# Editing a minibinder for an ATP-binding protein

A tryptophan sat on a helix at the heart of this site on an ATP-binding protein, surrounded by arginines, a lysine and a phenylalanine. Beside it ran a strand leading into a tyrosine-bearing loop. A 94-residue minibinder was modelled across this surface and edited, with each mutant compared against the running best. However believable they look, all structures and binding effects here were computed, not measured.

Target sequence: MTDADGQRDESGSGPVSIGRMTLYPEPESVARARRWFRKFLDPYDLSCSLDDCVLMISELVTNAILYGEAEDEWRVRVEWWRVNEALRVDVHNPGFPAHVRMRQPTADEAHGRGLCLVNELSDSWSAGPSPFGGTVVSFLVDGAWKS

Starting binder: MIELTKEEEKFIRKVATEAAGPYLKSIFKEGGEEAQEKLVSFLKEALEDFRAGKKVSFDAAEEKIENIIKSLGLSPGAFDEESLREALDLLKSR

Folding the sequences together gives this model.
Amino acid sequence: MTDADGQRDESGSGPVSIGRMTLYPEPESVARARRWFRKFLDPYDLSCSLDDCVLMISELVTNAILYGEAEDEWRVRVEWWRVNEALRVDVHNPGFPAHVRMRQPTADEAHGRGLCLVNELSDSWSAGPSPFGGTVVSFLVDGAWKS
Amino acid sequence: MIELTKEEEKFIRKVATEAAGPYLKSIFKEGGEEAQEKLVSFLKEALEDFRAGKKVSFDAAEEKIENIIKSLGLSPGAFDEESLREALDLLKSR
Repeated sequence: MTDADGQRDESGSGPVSIGRMTLYPEPESVARARRWFRKFLDPYDLSCSLDDCVLMISELVTNAILYGEAEDEWRVRVEWWRVNEALRVDVHNPGFPAHVRMRQPTADEAHGRGLCLVNELSDSWSAGPSPFGGTVVSFLVDGAWKS
Repeated sequence: MIELTKEEEKFIRKVATEAAGPYLKSIFKEGGEEAQEKLVSFLKEALEDFRAGKKVSFDAAEEKIENIIKSLGLSPGAFDEESLREALDLLKSR
């Protein structure tokens, strides 16, 4: 039943939403994102560095606030998921233009986009168009869960 | 019945999101009438301050909500758009 493994994986192993937050594009929201993420993750027994994740979220939220150019009322959306043994964090940035193409960034690109911590501390990261409009930046931390 | 202008509704949505966001799901899924009444009372106070031209500190508002949540034995949950909508509807029904 080797074919069934692929089918069962697709139907039974999707990302599990753990939590999300919505932030207005104000400097105070960076500190709020840090406090809320820590509070949401406090009940979980993590194998990864929560401090590193908080730094990466701070960098992404700061970038969203500094470079957002929304024409309407806009909010930064942060969602985090369990994906097998990994933690995935998506930061949706509706203020950026929607024409950003998904690709694997280089270290030089990360520096030019102010994403040095995400590039250094995550196991992988990417950026692309958000279904909510604008851009989503995502990072992944492998082996994040103790259980 | 409380009627909100568009500007007031935008402000209250922001207060609920910024001060109570981590707790909205817990309040509406686990907290029952007591938790919901305390949230709505807090939002009504925020509305009164807004109408009076007073500046609202969202950090102070978050601390006040956190104390309410602790007094009721609730834990943080996720931000939830349905619960935000329910909070606004409940405020308006007062």

## Glu18Gln

Glu18, on the binder's first helix, formed a salt bridge with the target's Arg32 and hydrogen-bonded to the backbone of Tyr24, close to the negative Glu26. The predicted effect of glutamine was positive, making this mutant the running best. Gln18 lost both interactions but still lay against Tyr24 and Arg32. Relief from repulsion by Glu26 probably outweighed the loss.

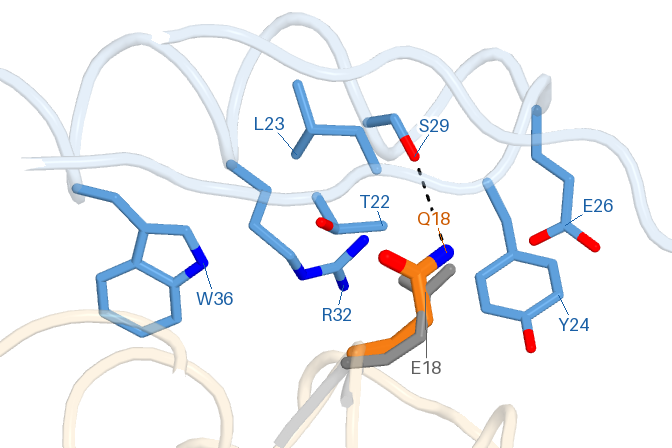
Glu18Gln near the target's Tyr24, Glu26 and Arg32, with the old side chain gray, the new one orange and target residues blue. Here and below, any dashes link polar atoms that lie close in one sampled model; the description keeps to bonds found in a majority of the models.

## Thr17Val

The neighboring Thr17 rested against the target's Thr22 and Tyr24. Valine was far superior by the score and was carried forward. It kept those partners and added Arg75, while the binder's Gln18 gained a hydrogen bond to Tyr24's backbone. Trading a hydroxyl for a methyl likely suited a sheltered spot where polar groups pay for shedding water.

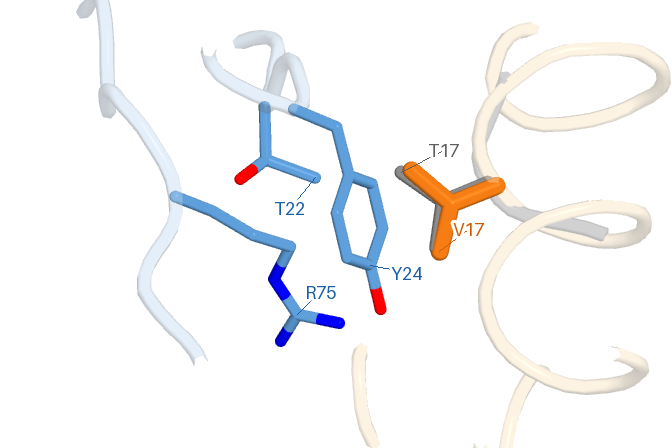
Thr17Val with the target's Thr22, Tyr24 and Arg75.

## Glu81Asp

On the binder's fifth helix, Glu81 paired with the target's Arg75. Shortened to aspartate, it ranked worse, and glutamate stayed. Asp81 bridged to both Arg75 and Arg77, so the contacts did not explain the decline.

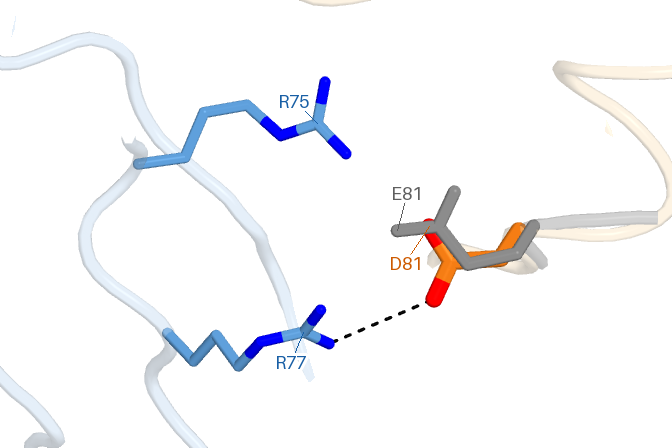
Glu81Asp with the target's Arg75 and Arg77.

## Gln18Ser

In the running best, Gln18 hydrogen-bonded to the target's Ser29 and the backbone of Tyr24. Serine ranked about the same and was not adopted. Only a hydrogen bond from its own backbone to Arg32 remained, suggesting that shedding the negative charge here mattered more than glutamine's contacts.

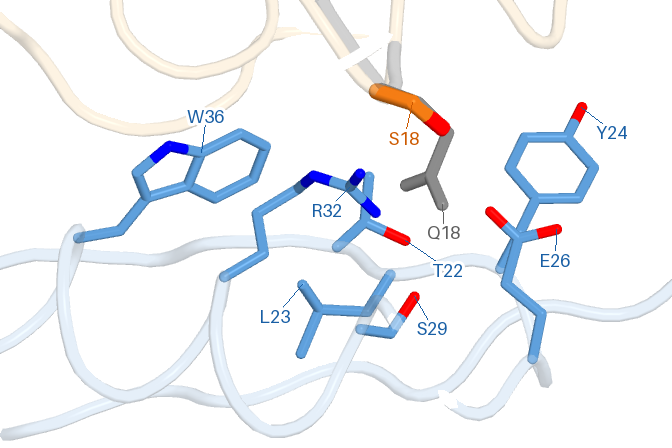
Gln18Ser with the target's Tyr24, Ser29 and Arg32.

## Glu62Leu

Glu62, on the binder's fourth helix, formed salt bridges with the target's Arg32 and Arg35, and both leaned on and hydrogen-bonded to Trp36. The leucine mutant underperformed badly in silico and was dropped. Leu62 touched Arg35 and Trp36, but hydrocarbon could supply none of the polar bonds, the likely cause.

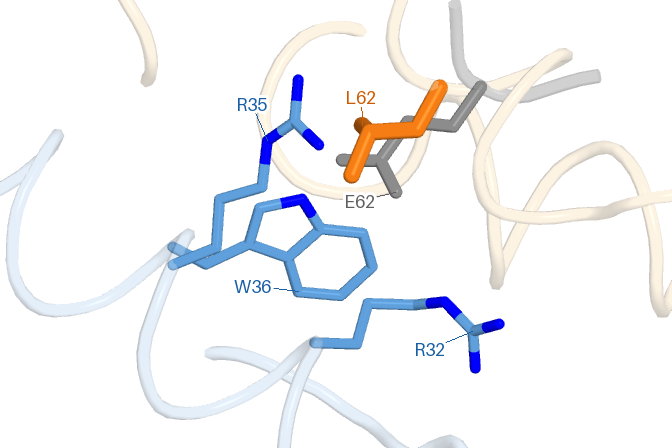
Glu62Leu with the target's Arg32, Arg35 and Trp36.

## Phe79Leu

From a binder loop, Phe79 lay over the target's Arg20, Met21 and Thr22, its backbone hydrogen-bonded to Arg20. Leucine was computed to be strongly unfavorable, so phenylalanine remained. The mutant could not be placed reliably on the target. Perhaps a flat ring was needed to seat this loop against the strand.

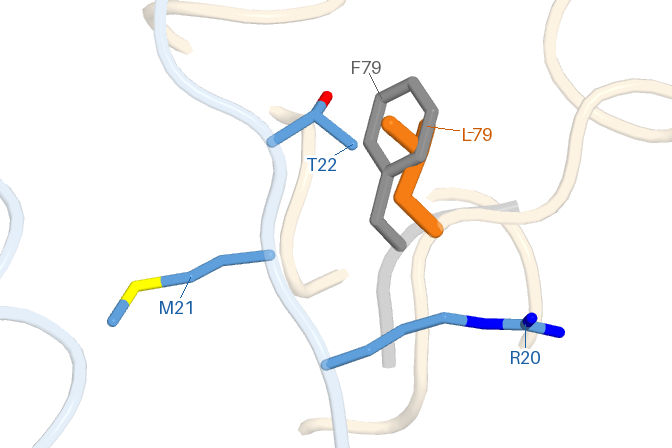
Phe79Leu with the target's Arg20, Met21 and Thr22.

## Phe58Gln

Phe58, on the binder's fourth helix, only grazed the target's Glu26 and Arg32. With glutamine there, the predicted effect was negative, and the edit was discarded. Gln58 met Arg32, but the binder's Gln18 lost its hydrogen bonds to Tyr24 and Ser29, and Asp59 its bridge to Arg32. The ring may have braced the binder from within.

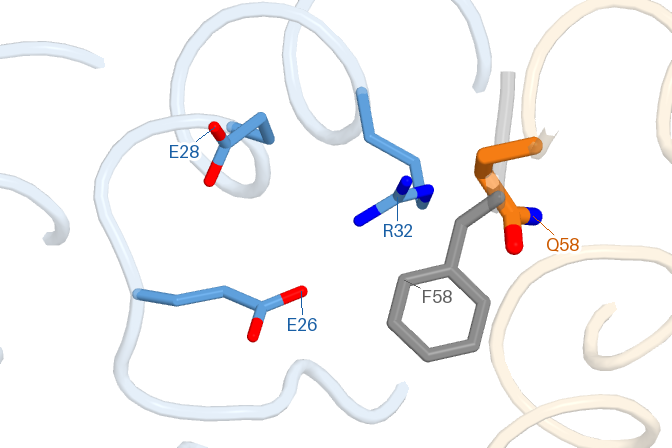
Phe58Gln with the target's Glu26, Glu28 and Arg32.

## Asp59Lys

Next door, Asp59 formed salt bridges with the target's Arg32 and Arg35. Reversing its charge with lysine left the ranking essentially unchanged, and aspartate was retained. Lys59 found no lasting partner. The bridges were apparently dispensable, perhaps because a flexible lysine could turn toward water while the binder's Glu62 still served the arginines.

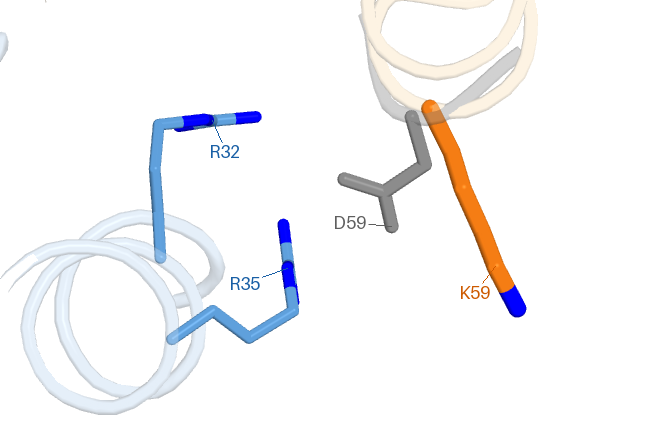
Asp59Lys with the target's Arg32 and Arg35.

## Pro76Ile

Pro76, in a binder loop, sat against the target's Lys39 and Phe40. Isoleucine outperformed it in silico and joined the running best. The partners were unchanged, but a larger nonpolar side chain may have covered the phenyl ring and the lysine's carbon chain more fully.

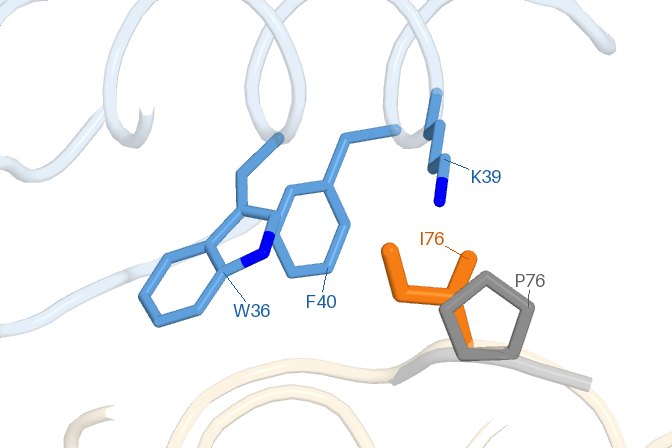
Pro76Ile with the target's Trp36, Lys39 and Phe40.

## Glu62Gln

Glutamine offered nearly the shape of the binder's Glu62, which now engaged the target's Arg35 and Trp36, without the charge. This mutant was far inferior by the score and was set aside. Gln62 touched Arg32 and Trp36 and hydrogen-bonded to Arg35, but lost the salt bridge and the hydrogen bond to Trp36. Together with leucine, it pointed to a need for the carboxylate itself.

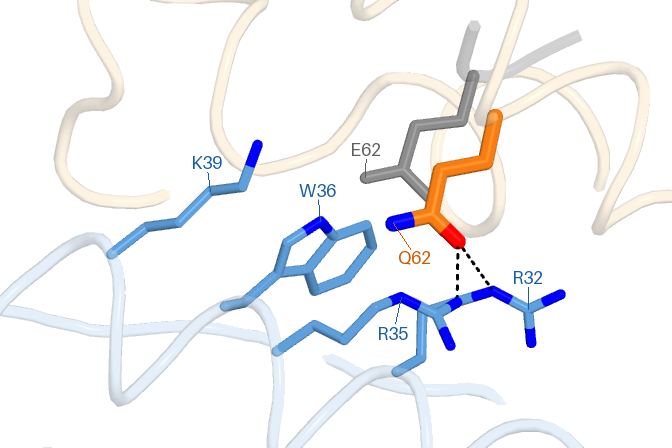
Glu62Gln with the target's Arg32, Arg35 and Trp36.

## Leu84Tyr

Leu84, on the binder's fifth helix, merely brushed the target's Arg75. Tyrosine ranked much worse and was not kept. It made no consistent target contact, while the binder's Arg13 lost Glu73, Val17 lost Arg75, and Phe79 lost its backbone pairing with Arg20. The bulky ring plausibly disturbed the binder's own packing.

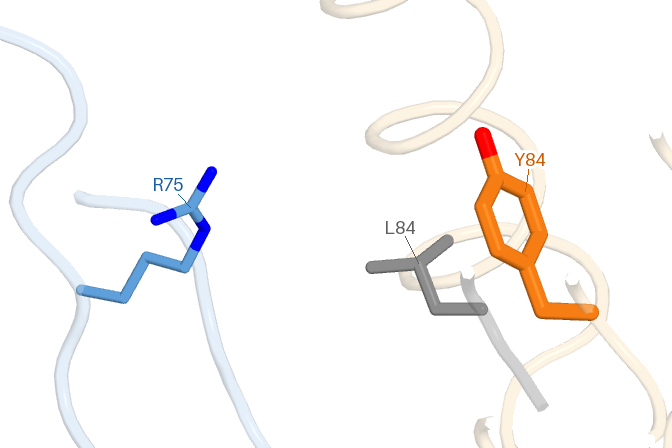
Leu84Tyr with the target's Arg75.

## Phe79His

Histidine put a smaller, polar ring in place of the binder's Phe79, which covered the target's Met21 and Thr22. The edit was computed to be unfavorable and went no further. His79 preserved the backbone bonds to Arg20 and added a hydrogen bond to Arg75, but the binder's Val17 lost Thr22. A ring seemed to hold the pose where leucine had not, with a nonpolar one fitting better.

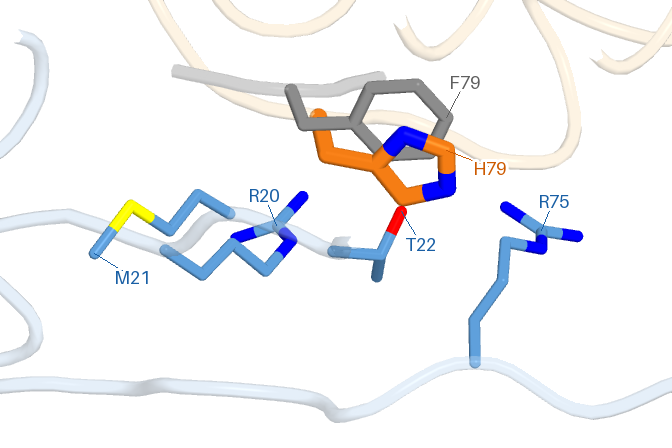
Phe79His with the target's Arg20, Met21, Thr22 and Arg75.

## Val17Asn

The binder's Val17 nestled among the target's Thr22, Tyr24 and Arg75. Asparagine's predicted effect was strongly negative, so valine stayed. Asn17 hydrogen-bonded to Thr22, yet the binder's Phe79 lost Met21 and its backbone pairing with Arg20. New polar bonds apparently could not replace a snug nonpolar fit.

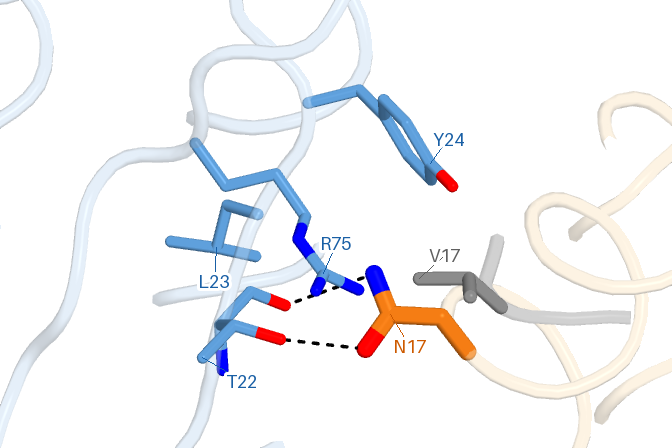
Val17Asn with the target's Thr22, Tyr24 and Arg75.

## Lys14Arg

On the binder's first helix, Lys14 lay along the target's Tyr24 and paired with Glu26. Arginine came out about level by the score, leaving the running best as it was. It made the same contacts, so either long, positive side chain seemed adequate.

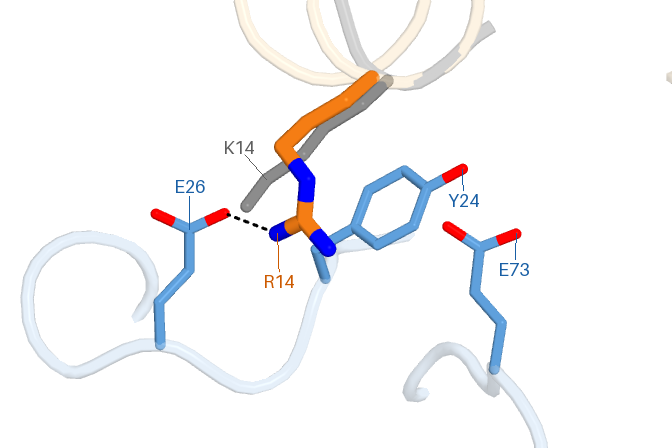
Lys14Arg with the target's Tyr24, Glu26 and Glu73.

## Val17Lys

Lysine brought length and charge to the binder's position 17, where valine touched the target's Thr22, Tyr24 and Arg75. The mutant ranked far worse and was rejected. No trustworthy bound arrangement emerged, though crowding and repulsion from Arg75 were plausible causes.

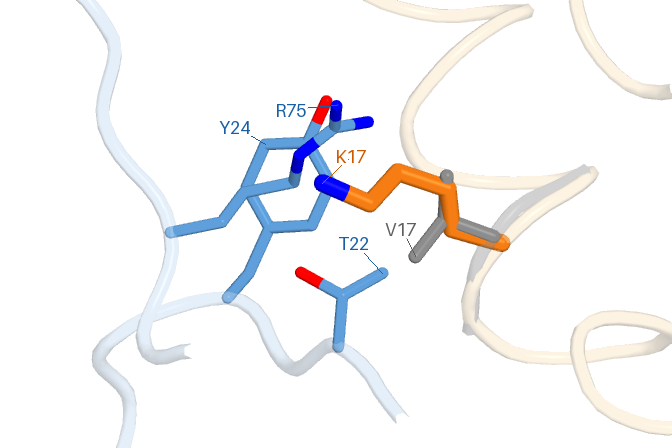
Val17Lys laid onto the earlier design's pose, with the target's Thr22, Tyr24 and Arg75.

## What this target wants

The overall best was Thr17Val/Glu18Gln/Pro76Ile, which ranked far better than the start and had a confidently predicted interface.

Final binder: MIELTKEEEKFIRKVAVQAAGPYLKSIFKEGGEEAQEKLVSFLKEALEDFRAGKKVSFDAAEEKIENIIKSLGLSIGAFDEESLREALDLLKSR

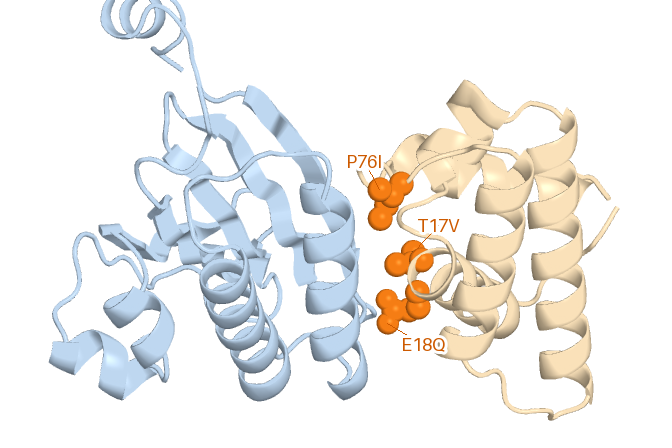
The final complex, with the target pale blue, the binder pale orange and the changed side chains as orange spheres.

The predictions favored an interface carried by three binder positions: a compact, nonpolar valine at 17 against the target's Thr22 and Tyr24, a glutamate at 62 engaging Arg35 and Trp36, and a phenylalanine at 79 on the strand from Arg20 to Thr22. They also preferred a neutral residue at 18 near Glu26, isoleucine over proline at 76 against Phe40, and glutamate over aspartate at 81. Position 14 accepted either lysine or arginine, and 59 tolerated a charge reversal.

They argued against polar or charged side chains at 17, neutralizing 62, and a branched or polar substitute at 79. The binder's Phe58 and Leu84 also seemed best left alone, although they scarcely met the target. An extra salt bridge or hydrogen bond was, by itself, no guarantee of better predicted binding.